# A nanobody against EsiB, replacement by replacement

The target is secretory immunoglobulin A-binding protein EsiB from the Burkholderia cepacia complex: MDASYSEIIVRAEDALNSGNTRKTMALLRPLIEKGVPAALFLYSHFCISTSETDSEFDERRIGILHVLNDLGYAPGIYELGVCYETGDLVEVDKNIAAALYKKAAELGYPKGKLSHGLDLYHGSGGIKKSRALGLKFIRLAMDDNVEGAEVEWHRLKGTRT

The starting nanobody is: QVQLVESGGGLVQAGGSLRLSCAASGFSLNNAFVAWFRRAPGKEREFVAAITPGMDITFYTDSVKGRFTISRDHAKNTVSLQMNSLRPEDTAVYYCATVRSRTKRLYWGQGTRVTVSA

The site is mostly helical. Its central stretch carries the target's charged E56, E59, R60 and D70 around a nonpolar patch of I62, G63, I64 and V67. Target R29, I32 and E33 form a neighboring helical surface, and a loop contributes L89, V90 and E91. The nanobody meets the site with its framework and its three binding loops, CDR1 to CDR3.

All structures and outcomes here are computed, with nothing measured by experiment. Numbering is sequential along each chain and follows no antibody scheme.

## Round 1: K104R and R105S

What follows from pairing K104R with R105S in CDR3?

Result: Predicted affinity is higher, and both replacements carry forward. Like the lysine, R104 lies against target L89 and V90, but it also reaches I62 and forms a salt bridge with D58. S105 gives up the old arginine's contacts with target Y84, E91 and D93. Elsewhere, binder Y60 gains backbone hydrogen bonds to target E33 and G35. Arginine's reach at 104 may help, but this pair cannot show which replacement is responsible.

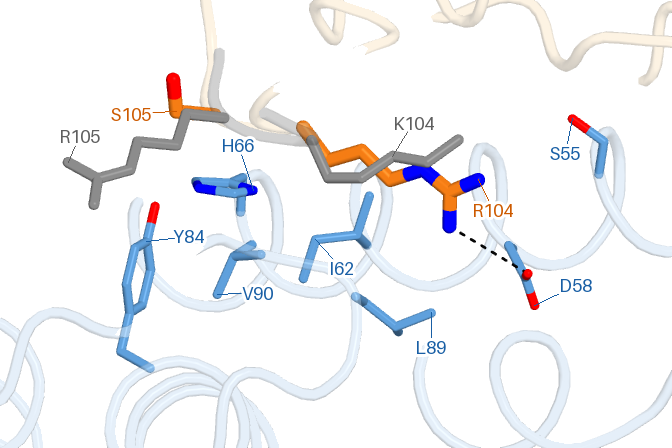
K104R and R105S, with old side chains gray, new ones orange, and target residues including D58, Y84 and L89 blue. Each close-up shows one of several predicted models, with close polar atoms joined by dashes; the text counts only contacts that most of the models share.

## Round 2: V99Y

How does the design respond to V99Y in CDR3?

Result: It ranks better and becomes the best design so far. Tyrosine keeps valine's contacts with target E59 and I62 and extends to L89, touching it and hydrogen bonding to its backbone. Binder S101 also gains a hydrogen bond to target S55. Bridging the helix and loop plausibly explains the gain.

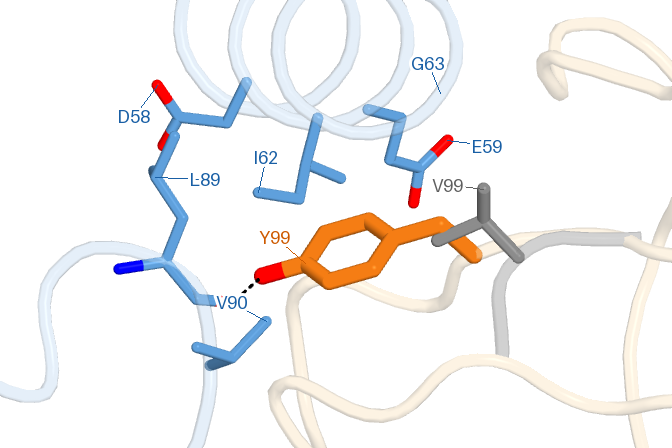
V99Y beside target E59, I62 and L89.

## Round 3: G54N

Does G54N, which adds a side chain in CDR2, change the ranking?

Result: The ranking is about the same, so G54 stays. Where glycine only grazes target S51, asparagine hydrogen bonds to its backbone and rests against E52. Binder N31 loses its hold on target E56, which may cancel any benefit.

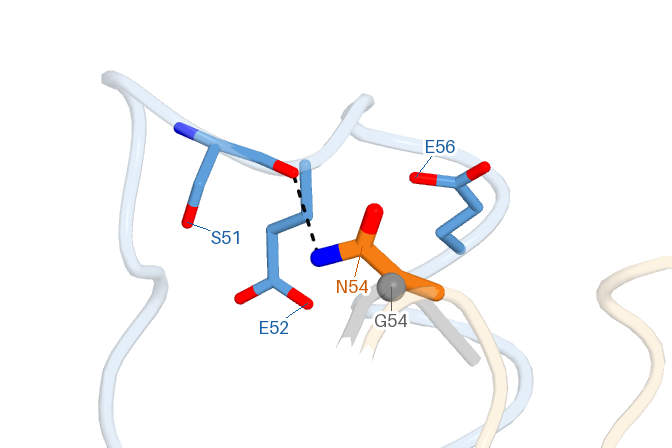
G54N near target S51, E52 and E56.

## Round 4: T52S and Y99L

What do T52S in CDR2 and Y99L in CDR3 do together?

Result: Predicted binding is weaker, and neither is kept. Serine retains threonine's contact with target R60. Leucine still meets target I62 but loses E59 and L89, and it has no hydroxyl to bond with the loop. That is a plausible cost, although T52S may contribute.

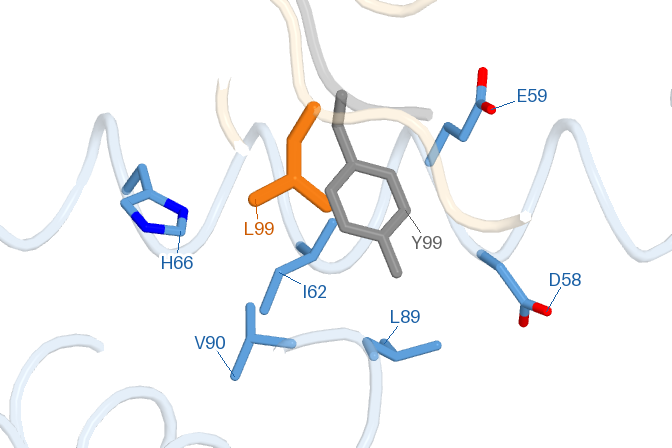
Y99L with target E59, I62 and L89.

## Round 5: F33T and I57W

How does F33T in CDR1 fare alongside I57W in CDR2?

Result: The pair brings a large predicted loss and is dropped. Binder F33 spans target E59, R60, G63, I64 and V67, whereas threonine reaches only G63. Tryptophan keeps isoleucine's contact with target R29 and adds I32 and Y43, but the nanobody shifts, losing the contacts of its T52 with target R60 and its P53 with E56. The missing ring, the added bulk or both could be responsible.

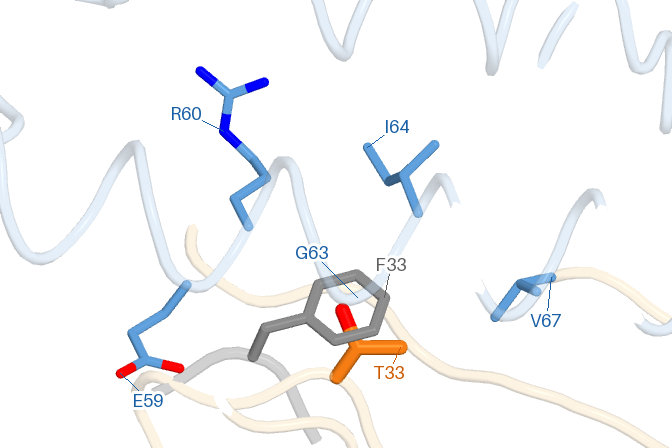
F33T facing target R60, G63, I64 and V67.

## Round 6: F33N

What happens with F33N alone?

Result: The design ranks far worse, so F33 stays. No reliable bound arrangement emerges, leaving asparagine's contacts unknown. Because target G63 has no side chain, it probably leaves a shallow hollow that a flat, nonpolar ring covers better than a small amide.

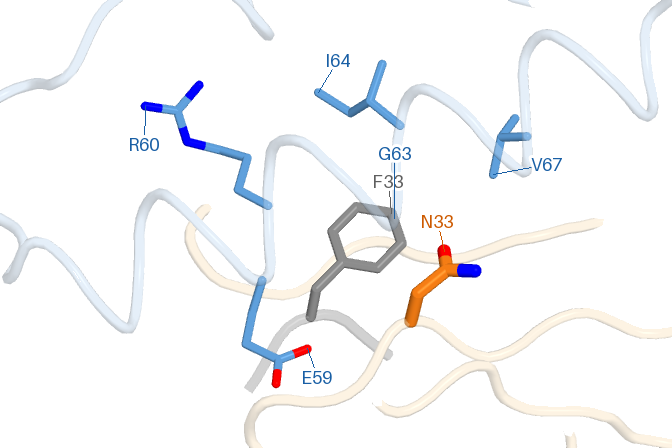
F33N with target G63, I64 and V67.

## Round 7: M55D and Y99V

Where does the design rank with M55D in CDR2 and Y99V, a return to valine?

Result: It ranks worse than the best design so far and is set aside. Aspartate replaces a loosely engaged methionine and hydrogen bonds to target Y43. Valine keeps target E59 and I62 but loses L89, and binder S101 loses its hydrogen bonds to the target. Given round 2, the reversal at 99 is the likely cause.

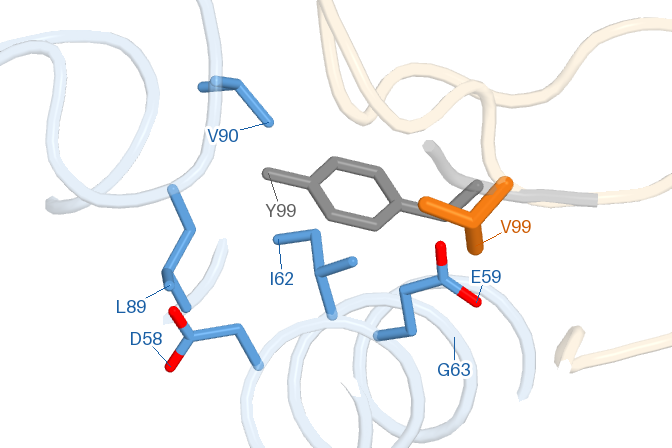
Y99V beside target E59, I62 and L89.

## Round 8: N31T and L106I

What is the effect of N31T in CDR1 with L106I in CDR3?

Result: Predicted affinity is essentially unchanged, and neither is adopted. Threonine loses asparagine's hydrogen bond to target E56, and isoleucine does not maintain leucine's contact with H66. These contacts appear dispensable, though a new one between binder I57 and target Y43 may compensate.

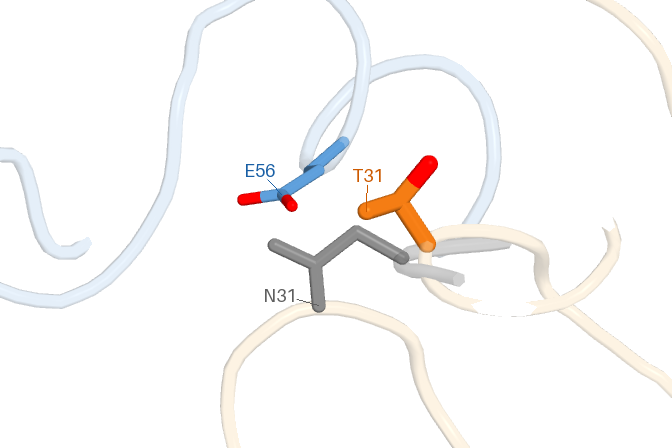
N31T next to target E56.

## Round 9: T58E and Y99H

How do T58E in CDR2 and Y99H compare with the best design so far?

Result: The combination is computed to be unfavorable and is not kept. Either residue at 58 only brushes target E33. Histidine preserves the contact with target I62 and the hydrogen bond to L89, but loses tyrosine's close fit against E59 and L89. The hydrogen bond alone may be insufficient, or the new glutamate may be repelled by target E33.

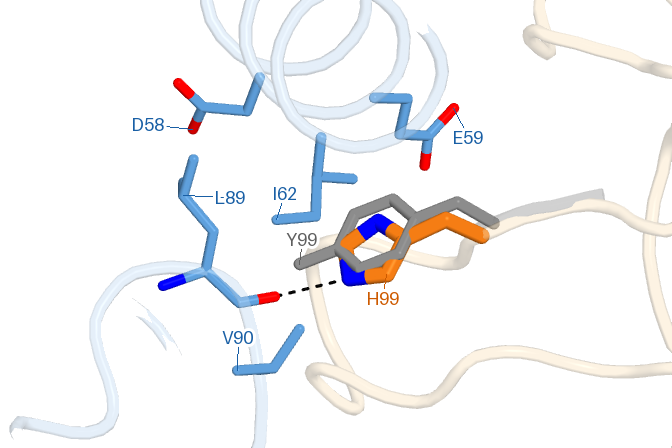
Y99H near target E59, I62 and L89.

## Round 10: R104S

What does R104S do in CDR3?

Result: Predicted affinity is lower, so R104 remains. Arginine lies along target L89 and V90, while serine touches V90 and E91 and leaves L89. Binder N31 also loses target E56. A long side chain seems useful here, perhaps because its hydrocarbon portion covers the nonpolar loop residues while its charge suits the acidic surroundings.

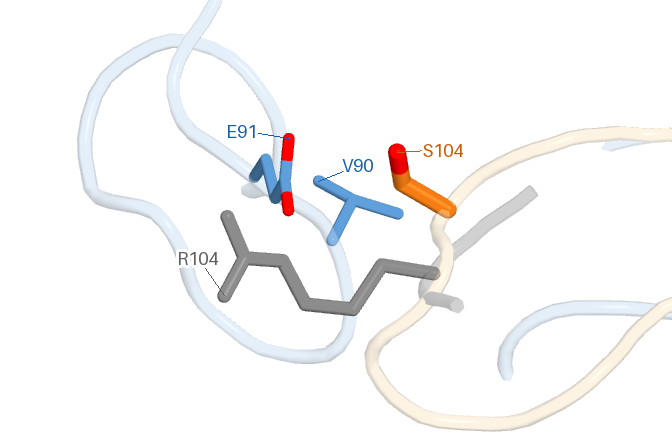
R104S by target V90 and E91, with the old binder laid onto the new pose.

## Round 11: P53R and F59Q

How does CDR2 respond to P53R with F59Q?

Result: Predicted binding is far weaker, and both are discarded. Beforehand, binder P53 sits against target E56 and R60, and binder F59 against target I32, E33 and L40. The variant cannot be placed with confidence, so there are no new contacts to interpret. Losing proline's rigidity or phenylalanine's nonpolar surface could each matter.

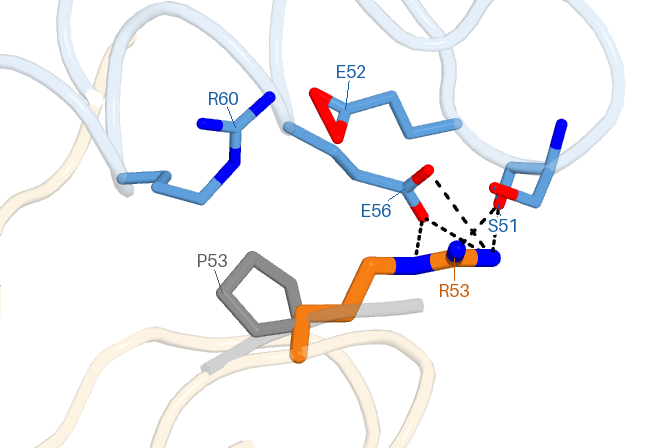
P53R with target S51, E52, E56 and R60.

## Round 12: T52P

What comes of putting a proline in CDR2 with T52P?

Result: There is a predicted loss, and T52 stays. Both residues touch target R60, and binder K65 merely moves its hydrogen bond from the backbone of target K34 to that of E33. The contacts do not explain the loss; proline may strain the loop.

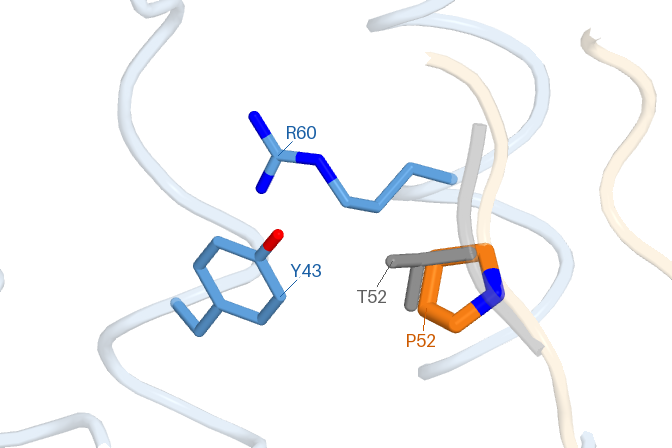
T52P near target Y43 and R60.

## Round 13: F33Y and R100K

How do the conservative replacements F33Y in CDR1 and R100K in CDR3 fare?

Result: They rank far worse and are not carried forward. Tyrosine keeps target G63 and V67 but trades E59, R60 and I64 for H66 and a hydrogen bond to D70. The nanobody moves, and its framework F37 leaves target D70. Lysine forms a salt bridge with target E59, which arginine only skims, yet this does not rescue the pair.

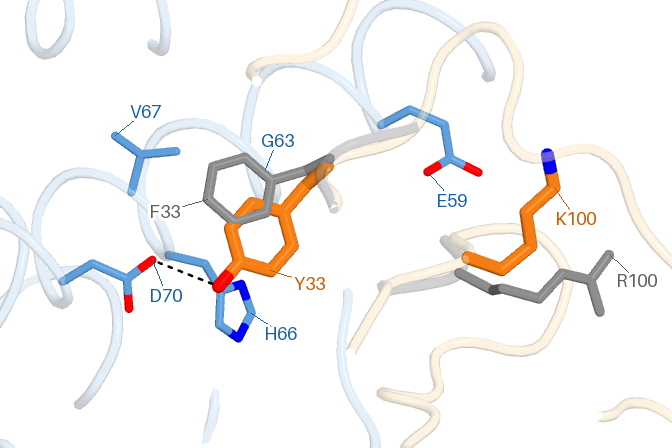
F33Y and R100K with target E59, H66 and D70, the old binder laid onto the new pose.

## Round 14: F33Y

What does F33Y do by itself?

Result: Predicted affinity is again far lower, and F33 is retained. Tyrosine makes the same hydrogen bond to target D70, the nanobody shifts, and binder N31 and F37 lose target E56 and D70. F33Y is therefore enough for a large loss without R100K. Its hydroxyl probably needs a polar partner and finds one at the expense of the wider fit.

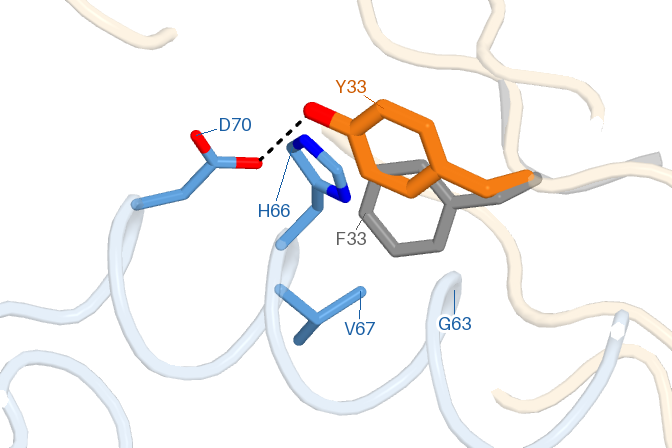
F33Y with target G63, H66, V67 and D70, the old binder laid onto the new pose.

## Round 15: M55D and Y99P

What happens when M55D is paired with Y99P?

Result: Predicted binding is stronger, and both join the best design so far. Like methionine, D55 makes only glancing contact. Proline keeps target E59 and I62 but gives up L89. Binder S101 loses its hydrogen bonds to the target, while R100 gains a salt bridge with target E59 and T103 a backbone hydrogen bond with E91.

This variant differs from that of round 7 only at 99, so proline outranks valine despite touching the same residues. It may hold CDR3 in a shape that helps its neighbors engage. The contribution of M55D remains unresolved.

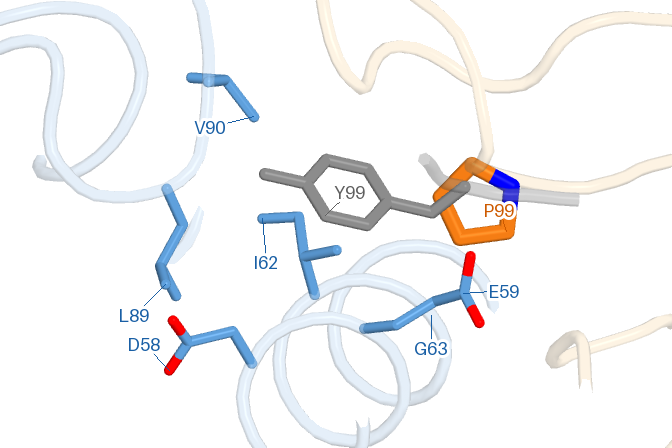
Y99P beside target E59, I62 and L89.

## Round 16: T52S and I57M

What do T52S and I57M in CDR2 do to this design?

Result: They are computed to be strongly unfavorable, and neither is kept. Serine still meets target R60, and methionine adds I32 and Y43 to isoleucine's contact with R29. In CDR3, however, the R100 salt bridge and T103 hydrogen bond disappear. These distant losses may outweigh the local gains, but neither replacement can be singled out.

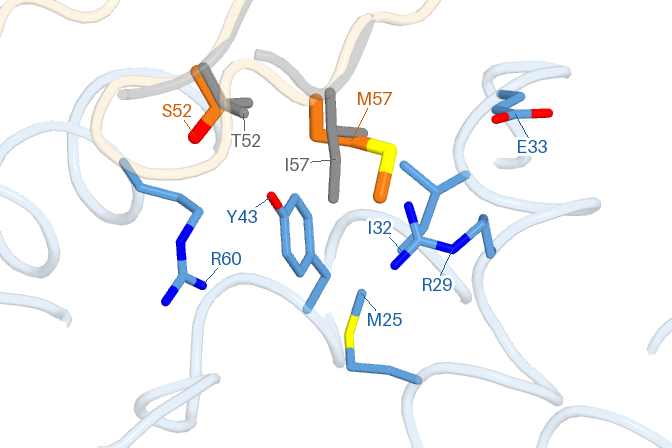
I57M and T52S among target R29, I32, Y43 and R60.

## Round 17: P53K

How does P53K, a positive charge in CDR2, affect the prediction?

Result: The predicted loss is large, so P53 stays. Lysine forms a salt bridge with target E56, touches E52 and hydrogen bonds to the backbone of S51, but loses proline's contact with R60. Binder F33 and R100 also lose their close fit against target E59. The loop shape set by proline may matter more than the added polar bonds.

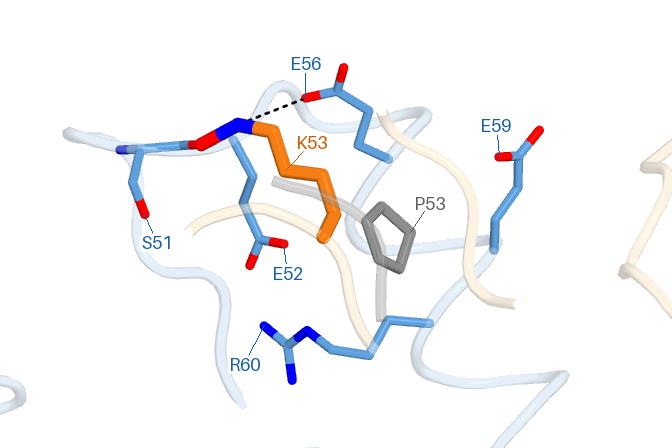
P53K near target S51, E52, E56 and R60.

## The final design

The best design overall comes from round 15. It differs from the start by M55D, V99P, K104R and R105S, ranks far better, and has a confidently predicted interface.

Its sequence is: QVQLVESGGGLVQAGGSLRLSCAASGFSLNNAFVAWFRRAPGKEREFVAAITPGDDITFYTDSVKGRFTISRDHAKNTVSLQMNSLRPEDTAVYYCATPRSRTRSLYWGQGTRVTVSA

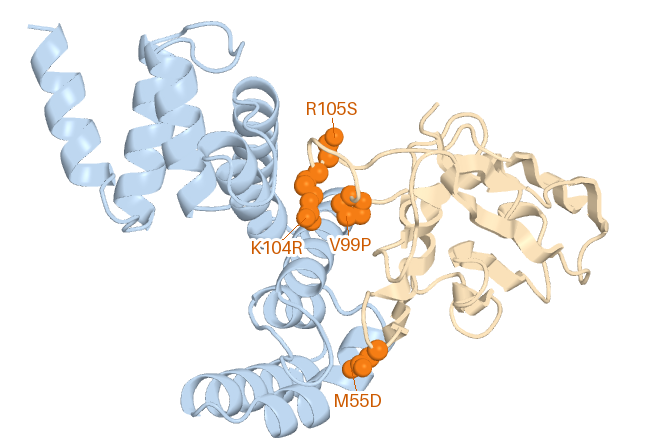
The final complex, with the target pale blue, the binder pale orange and the side chains that differ from the start as orange spheres.

## What this target wants from a binder

At the center, the predictions favor phenylalanine at binder position 33, covering target G63, I64 and V67. Framework F37, R45 and F47 gather around target D70, though they are never varied.

In CDR3, they favor proline at 99 against target E59 and I62, tested alongside D55, and tyrosine also outranks valine there. Binder R100 pairs with target E59, T103 bonds to the backbone of E91, and a long arginine at 104 is preferred to serine over L89 and V90.

In CDR2, they favor keeping T52 and P53 against target R60. Nonpolar I57 and F59 also seem worth keeping, although that evidence comes only from paired replacements.

The predictions argue against polar groups at 33, even a single hydroxyl, as well as proline at 52 and long basic side chains at 53. They tend to favor preserving the fit of the whole interface over adding a hydrogen bond or salt bridge that disturbs it.